# Mutating an antibody against a DUF371 protein

The target was a DUF371 domain-containing protein from Thermococci: MIKETIICYGHENVKATHRSTLEITKEDYLTPRGDCIICIKANKALKDLSDELKEALKKGKKIKIRIIVDDIVDELEAFGDERLSFESDVSMVIRKSDYVDGRTLAVKANKAAKDIKRELVEKLKNPGQKVIVEIIVE

The starting binder was an antibody Fv: VH: QVQLQESGPGLVKPSQTLSLTCSFSGFSGYYDTPDFGWIRQPSGKGLEWLAHIDDFDKKDYNPSLKSRLTISKDTSKNQVSLKITSVTAADTAVYFCARVGHADLDFDSWGQGTLVTVSS VL: DIQMTQSTSSLSASVGDRVTITCRASQSIDEYLNWYQQKPGKAVKLLIYWADTLESGVPSRFSGSGSGTDYTLTISSLQQEDFATYFCQQFLELPVTFGQGTKLEIK

Modelled complex:
């Protein structure tokens, strides 16, 4: 089992309404245009992920992603892909499609930003709200 | 405000290489620094996607044209370029560059296009 | 490759009319569909993404609907500035492909 933990924070402009993607970013700002972003000020982006996790993702392994805000948890599943490059030092994107670019963490996800529990998203609108994101390969 | 402007030769002879340049401006911050694509439109016809390139030099090409296409980006000049080798009359079209949306393959900002005619 | 077909190449309509433009995919595309507006000499504009979501700044008289293989763009009350050519585009898989376009003309 491989487990990677990312810590990030909410922002007043979090909407989490994008239908096909979900994004986590190190940037310290968010405009209303960023409707795939669930949290900002992340301590990790793709470049910072462990070599063990990157290797598993390049083999196309199935992953589980848990988004934890206080006592509320949401989960999604997605897959790695041999085309992943892990080049972004700014963000990571989970996609429902199989499209891969330099920001892509995983593809063929069963949830995007729109599908995250609205109770959780309401908490994400608070700038001080701590968010724990776990990436798990079993 | 994002702005895109194509430039090209206007007229190219058959069998030559067509070179196109797209100058881009008005991008600020990470969320505004997108992927770029090229789309063409022959006269009276539909749109045909040619290629796109991301921030990390990852390139995707239309498989029907892949052997003739080269896309590149020069961020120091704020330019994206497309080359098409061995052109024929079938390559006569208006050529557009466009921003590819940060999250998906939607083309949310387009240049005005540049006409290229392939003729003897 | 997924082929996109707009069976009507040209429509004539008057200001104030309700106009519907159709688009058919050669296989189910699960709402992975965008609509664009093109006027001669102007930059192409994204109108609708994900079949039914309006791009920022697009007037509410535009709407999109559909599922599976069949999609529509509707203009509820046509305005003078809406005379243009309209294209659908799938983005389920590469190569992304466009419909042939439907030209909307003044009657």
């Amino acid at each position: 089992m491989i487990k990677e933990t990312i810590i990030c924070y909410g922002h007043e402009n979090v909407k989490a309404t994008h239908r096909s993607t979900l994004e986590i970013t190190k940037e310290d700002y968010l405009t209303p245009r960023g409707d795939c972003i669930i949290c900002i000020k992340a301590n990790k982006a793709l470049k910072d992920l462990s070599d063990e996790l990157k290797e598993a993702l390049k083999k196309g392994k199935k992953i589980k992603i848990r988004i934890i805000v206080d006592d509320i948890v949401d989960e999604l599943e997605a897959f790695g892909d041999e085309r992943l490059s892990f080049e972004s030092d700014v963000s990571m994107v989970i996609r429902k499609s199989d499209y891969v670019d330099g920001r892509t963490l995983a593809v063929k996800a069963n949830k995007a930003a729109k599908d995250i529990k609205r109770e959780l998203v309401e908490k994400l609108k608070n700038p001080g709200q701590k968010v724990i994101v776990e990436i798990i390969v079993e | 405000q994002v702005q895109l402007q194509e430039s090209g030769p206007g007229l190219v002879k058959p069998s030559q290489t067509l070179s196109l340049t797209c100058s881009f401006s008005g991008f600020s911050g990470y969320y505004d620094t997108p992927d770029f694509g090229w789309i063409r439109q022959p006269s009276g016809k539909g749109l045909e996607w040619l290629a796109h390139i991301d921030d990390f030099d990852k390139k995707d090409y239309n498989p029907s044209l892949k052997s003739r296409l080269t896309i590149s980006k020069d961020t120091s000049k704020n330019q994206v370029s497309l080359k098409i080798t061995s052109v024929t009359a079938a390559d006569t079209a208006v050529y557009f560059c466009a921003r590819v949306g940060h999250a998906d393959l939607d083309f949310d900002s387009w240049g005005q296009g540049t006409l290229v005619t392939v003729s003897s | 490759d997924i082929q996109m077909t707009q069976s009507t190449s040209s429509l004539s309509a008057s200001v104030g009319d309700r106009v519907t433009i159709t688009c058919r995919a050669s296989q189910s595309i699960d709402e992975y569909l965008n609509w664009y507006q093109q006027k001669p000499g102007k930059a192409v504009k994204l109108l609708i993404y994900w079949a039914d979501t309006l791009e920022s700044g697009v007037p509410s008289r535009f709407s999109g609907s559909g599922s599976g293989t069949d999609y529509t763009l509707t203009i509820s009350s046509l305005q003078q500035e809406d005379f243009a050519t309209y294209f659908c585009q799938q983005f389920l898989e590469l190569p992304v492909t466009f419909g042939q376009g439907t030209k909307l003309e003044i009657k």

The site combined target strand residues, including T21, E23 and R95, with loops around H18 to S20, Y29 to I37, E87 to V90 and Y99 to R103. The antibody's heavy chain (HC) covered most of it, while the light chain (LC) met target R19 and S20. Antibody residues carry an HC or LC label, and numbering is sequential along each chain.

All structures and changes in binding described here were computed, and none was measured. Each step mutated the best design so far, called the incumbent.

## Step 1: HC F56->L and HC R99->K

HC F56, in CDR-H2, rested against target E87, S88 and G102, while HC R99, in CDR-H3, sat near the like charge of target R33. Replacing them with leucine and lysine was predicted to destabilize the complex, and the pair was dropped. The variant could not be placed reliably on the target. Leucine may have covered less surface than the aromatic ring, but the effects of the two mutations could not be separated.

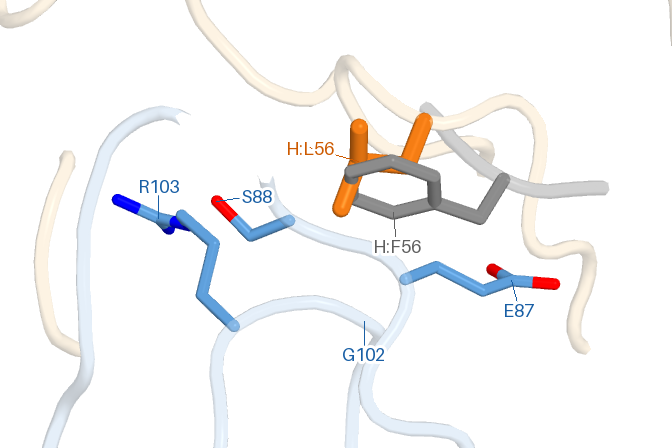
HC F56->L, with the old side chain in gray, the new one in orange and target E87, S88, G102 and R103 in blue. Throughout, dashed lines are the polar contacts of just the one model drawn; the text counts only contacts that most of the models share.

## Step 2: HC A103->I

HC A103, in CDR-H3, touched target H18 and T21 and made a backbone hydrogen bond to target R95. The larger isoleucine was predicted to be neutral, so the starting design stayed. Isoleucine kept those contacts and reached target C36 and V93, while HC D54 lost its packing against target D101. The cost of fitting a bulkier side chain may have offset the extra contact.

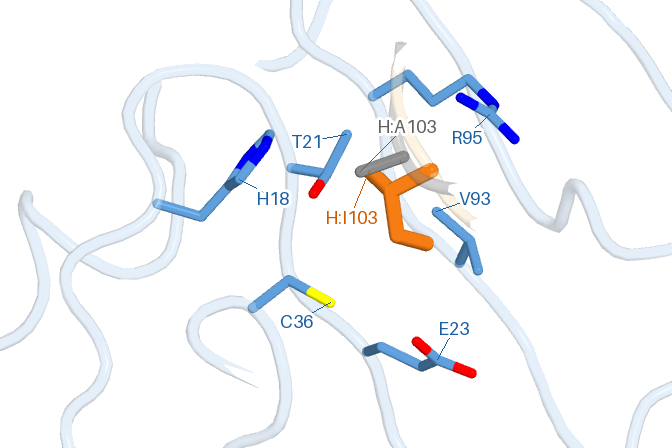
HC A103->I among target H18, T21, C36, V93 and R95.

## Step 3: HC D35->M

In CDR-H1, HC D35 hydrogen-bonded to target Y99 and formed a salt bridge with target R103, but also lay near the negative target D101. With methionine there, predicted binding was about the same, and the mutation was not kept. Methionine only grazed target Y99, and LC W50 lost its backbone hydrogen bond to target R19. Relief from repulsion perhaps balanced the lost attractions.

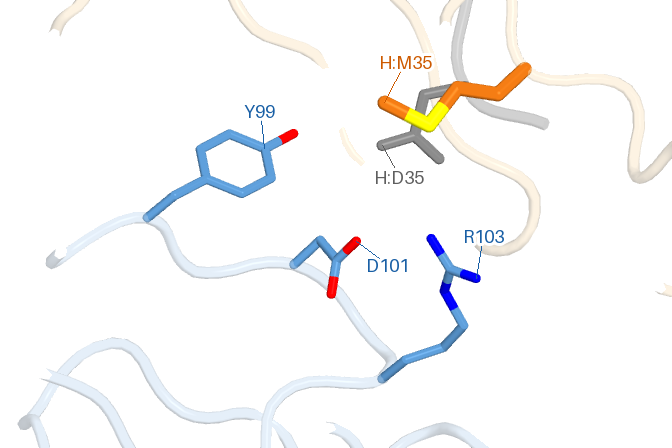
HC D35->M beside target Y99, D101 and R103.

## Step 4: HC A103->D

This mutation put a negative charge where alanine had met target H18, T21 and R95. It was predicted to be neutral and was set aside. Aspartate packed against and hydrogen-bonded to target T21 and paired with target R103, but it also approached the like charge of target E23. Meanwhile, HC D35 lost its salt bridge to target R103, and HC Y30 its hydrogen bond to target S91. The design seemed to have traded old polar contacts for new ones.

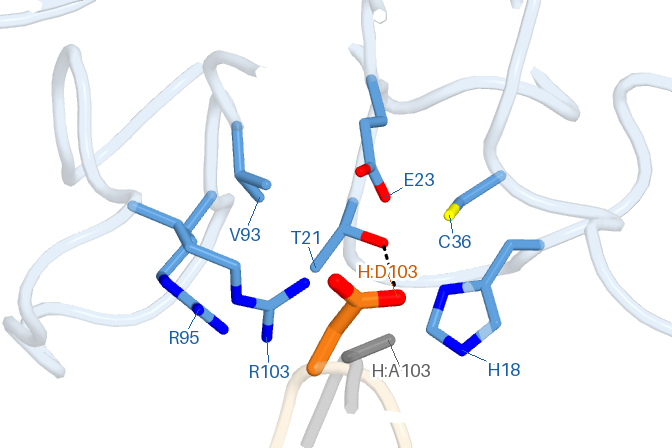
HC A103->D with target H18, T21, E23, R95 and R103.

## Step 5: HC D104->W

HC D104, in CDR-H3, hydrogen-bonded to target H18 and S20. Predicted binding was far weaker with tryptophan, so aspartate remained. No dependable model of the complex emerged. A plausible reading is that a large ring system suited this polar spot poorly and could not accept hydrogen bonds as the carboxylate had.

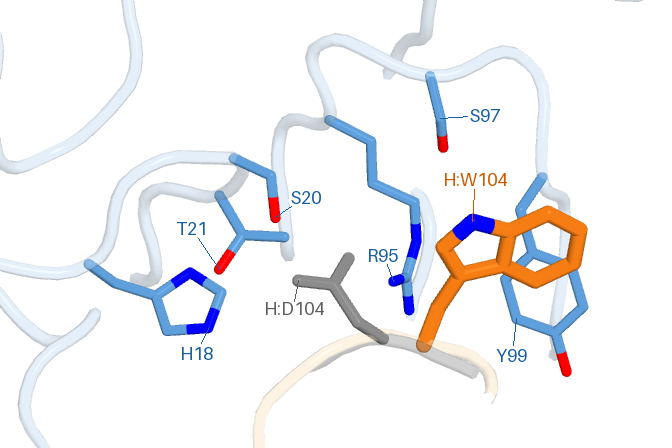
HC D104->W, with the variant laid onto the earlier design's pose, near target H18, S20, S97 and Y99.

## Step 6: HC A103->V

Valine added two methyl groups to the alanine that contacted target H18, T21 and R95. The mutation was predicted to stabilize the complex, and this design became the incumbent. Valine preserved alanine's contacts and added target C36. HC H102 also gained a backbone hydrogen bond to target R95, while HC D54 stopped packing against target D101.

Since isoleucine and aspartate had brought no predicted gain, the position appeared to favor a modest increase in nonpolar bulk. Isoleucine had touched more of the target, so contacts alone did not explain valine's advantage.

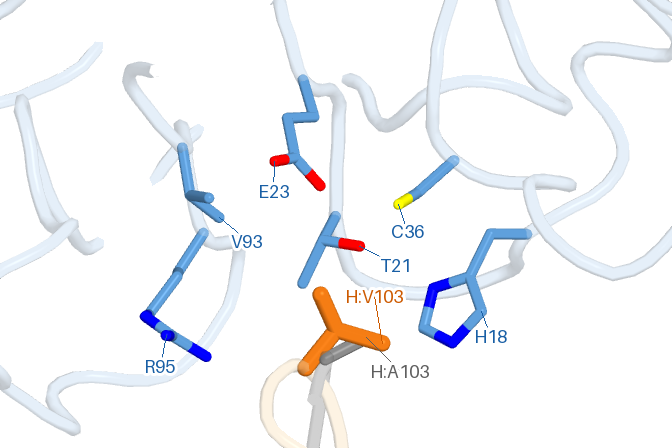
HC A103->V among target H18, T21, C36, V93 and R95.

## Step 7: HC D60->E and LC T53->Y

HC D60, in CDR-H2, only brushed target Y99, and LC T53, in CDR-L2, had similarly faint contact with target R19. Enlarging both was predicted to be deleterious, and the incumbent stood. The variant's position on the target was uncertain, leaving both the cause and the responsible mutation unknown.

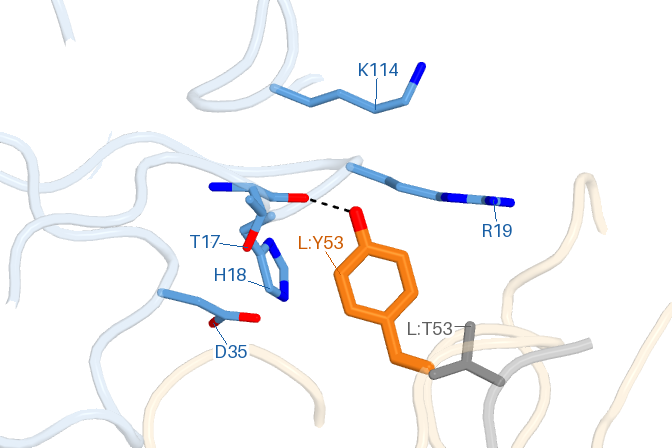
LC T53->Y near target T17, H18, R19, D35 and K114.

## Step 8: HC Y30->R

In the incumbent's CDR-H1, HC Y30 lay against target E27 and made a backbone hydrogen bond to target Y29. Arginine made predicted binding weaker and was rejected. It kept those contacts and formed salt bridges with target E23 and E27, but came close to the positive target R103.

Elsewhere, HC H102 lost its backbone hydrogen bond to target R95 and its packing against target R103, and LC Y32 came away from target S20. The repulsion and these losses probably outweighed the new charge pairs.

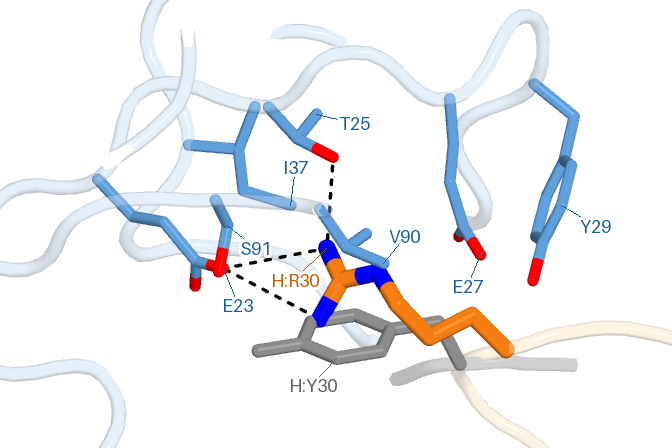
HC Y30->R with target E23, T25, E27, Y29 and S91.

## Step 9: HC F56->R

The ring of HC F56 now lay against target E87, S88, G102 and R103. Arginine was predicted to destabilize the complex greatly, so phenylalanine stayed. The model gave no trustworthy arrangement from which to read new contacts. Although target E87 offered an opposite charge, losing the flat nonpolar ring may have mattered more, which would also fit the result with leucine in step 1.

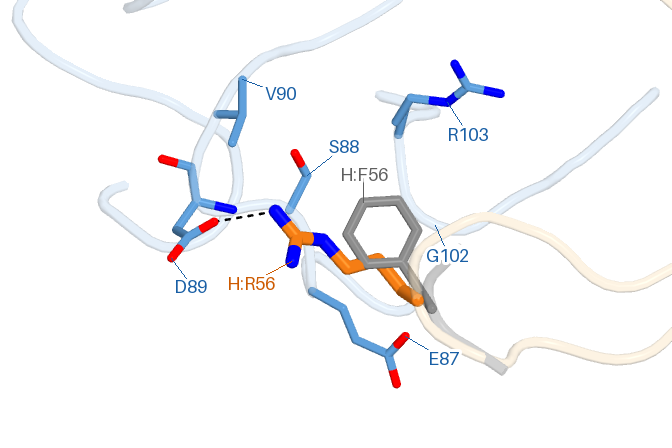
HC F56->R beside target E87, S88, G102 and R103.

## Step 10: HC D55->E

HC D55, in CDR-H2, formed a salt bridge with target R103, and glutamate lengthened it by one methylene group. Predicted binding was far stronger, making this the new incumbent. The salt bridge persisted. HC Y31 gained packing against target T31 and a hydrogen bond to its backbone, HC H102 switched its backbone hydrogen bond from target R95 to R103, and HC F56 lost its packing against target R103.

The longer side chain may have held the charge pair at a distance that let neighboring loops settle more favorably.

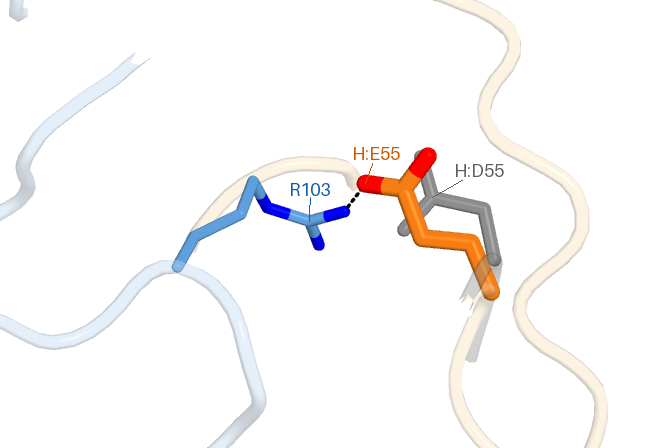
HC D55->E next to target R103.

## Step 11: HC E55->V

Valine replaced the glutamate that had just paired with target R103. This was predicted to be strongly deleterious, and glutamate was retained. Valine scarcely reached the arginine. Although HC F56 regained its packing there, HC Y30 lost its hydrogen bonds to target E23 and T25 and its packing against E23. Together with step 10, this suggested that the position needed both negative charge and reach.

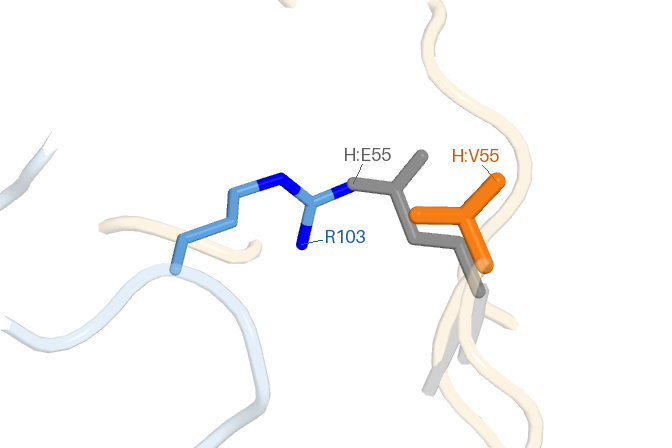
HC E55->V next to target R103.

## Step 12: HC Y30->M and HC D32->F

HC Y30 hydrogen-bonded to target E23 and T25, leaned on E23 and E27, and made a backbone hydrogen bond to target Y29. Its CDR-H1 neighbor HC D32 formed a salt bridge with target R33. With both made nonpolar, predicted binding was much weaker, and neither mutation was kept.

Methionine made only glancing contact with target Y29, and phenylalanine found no lasting partner. HC Y31 lost its hold on target T31 and packed against Y29. The loop probably depended on its polar contacts, though each mutation's share was unclear.

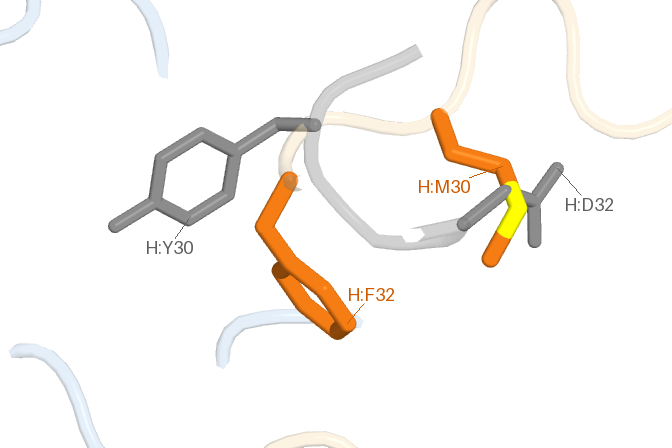
HC Y30->M and HC D32->F, with the old binder laid onto the new pose and no target residue close enough to draw.

## Step 13: HC H52->F and HC K58->R

In CDR-H2, HC H52 packed against and hydrogen-bonded to target Y99. HC K58 lay along target V100 and D101 and hydrogen-bonded to the backbone of that valine. The double mutation was predicted to be neutral, leaving the incumbent in place. Arginine reproduced lysine's contacts, phenylalanine hardly met target Y99, and HC D104 lost its hydrogen bond to target S20. The lost bonds appeared dispensable, at least in this combination.

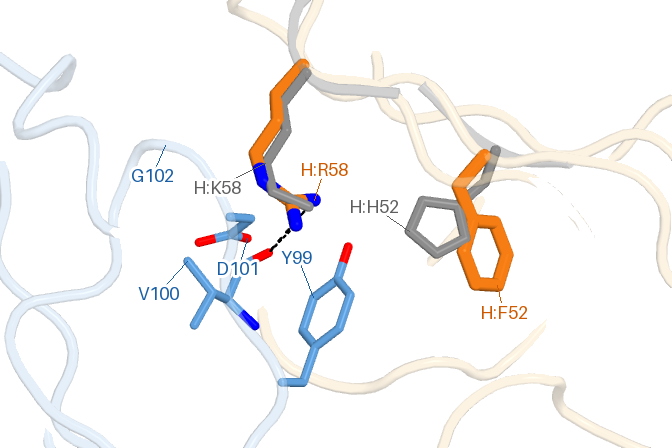
HC H52->F and HC K58->R with target Y99, V100, D101 and G102.

## Step 14: HC V100->L and HC D106->N

Neither HC V100 nor HC D106, both in CDR-H3, made persistent contact with the target. Mutating them together was predicted to be beneficial, and both changes entered the incumbent. The new residues also lacked steady target partners, and HC D104 lost its hydrogen bond to target S20, so the contacts did not explain the gain. A change in the loop's internal packing or charge was one possibility.

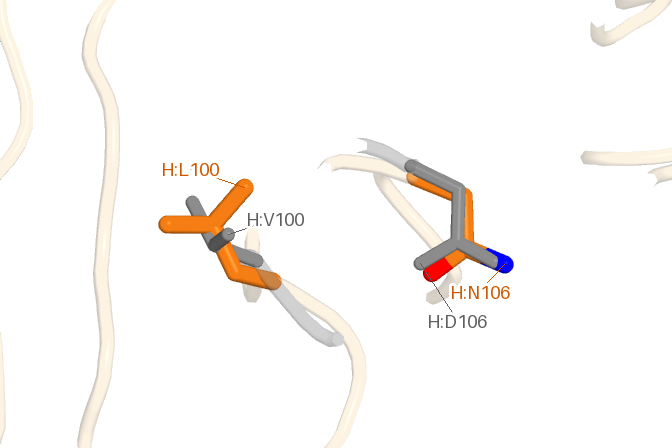
HC V100->L and HC D106->N, with no target residue close enough to draw.

## Step 15: HC H102->Q

HC H102, in CDR-H3, hydrogen-bonded to target E23 and made a backbone hydrogen bond to target R103. Glutamine was predicted to destabilize the complex severely and was discarded. It merely skimmed target T21, C36 and R95. HC V103 lost its packing against target C36 and V93, and HC Y30 its hydrogen bond to target T25. New contacts elsewhere, with target S91, K96 and S97, did not compensate. The histidine ring may have helped seat the whole loop.

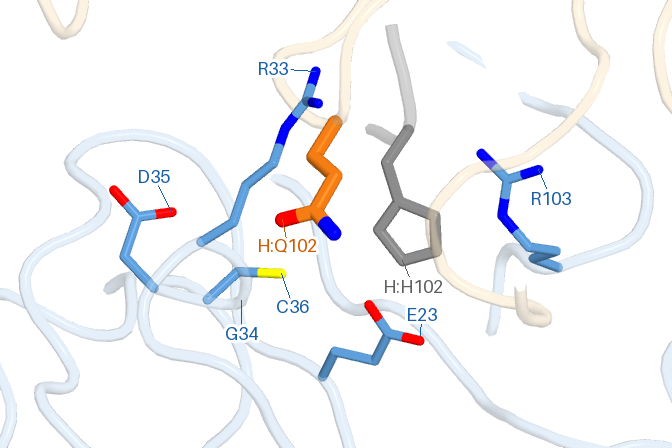
HC H102->Q near target E23, R33, C36 and R103.

## The final design and what this target wants

The best design came from step 14 and carried HC D55->E, HC V100->L, HC A103->V and HC D106->N. Its predicted binding was far stronger than that of the starting antibody, and its interface was modelled with confidence.

Its sequence was: VH: QVQLQESGPGLVKPSQTLSLTCSFSGFSGYYDTPDFGWIRQPSGKGLEWLAHIDEFDKKDYNPSLKSRLTISKDTSKNQVSLKITSVTAADTAVYFCARLGHVDLNFDSWGQGTLVTVSS VL: DIQMTQSTSSLSASVGDRVTITCRASQSIDEYLNWYQQKPGKAVKLLIYWADTLESGVPSRFSGSGSGTDYTLTISSLQQEDFATYFCQQFLELPVTFGQGTKLEIK

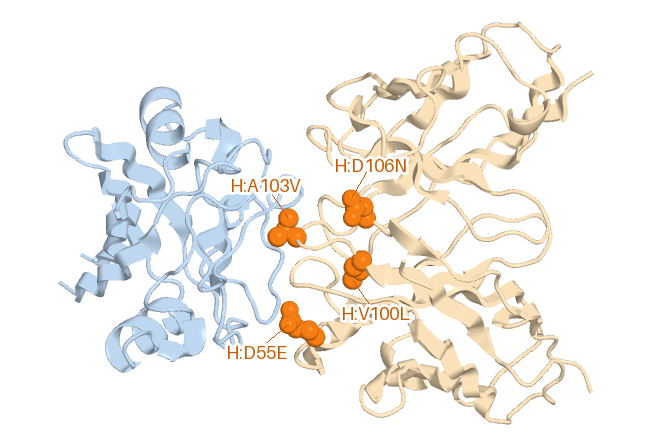
The final complex, with the target in pale blue, the binder in pale orange and side chains that differ from the start as orange spheres.

The predictions favored a long acidic side chain at HC 55 to meet target R103, histidine at HC 102 to bond with target E23, and a compact nonpolar valine at HC 103 against target H18, T21, C36 and V93. They also favored keeping an aromatic ring at HC 56, a small hydrogen-bond acceptor at HC 104 and tyrosine at HC 30. Support for HC D32, opposite target R33, and for HC L100 with HC N106 came only from paired mutations. LC E31, LC W50 and LC D52 surrounded target R19 in the model but were never varied.

The predictions argued against arginine at HC 30 or HC 56, tryptophan at HC 104, a short nonpolar residue at HC 55, glutamine at HC 102, and making HC 30 and HC 32 nonpolar together. Overall, they favored small adjustments in length that preserved the polar network around target E23 and R103, while an added salt bridge was no guarantee of stronger predicted binding.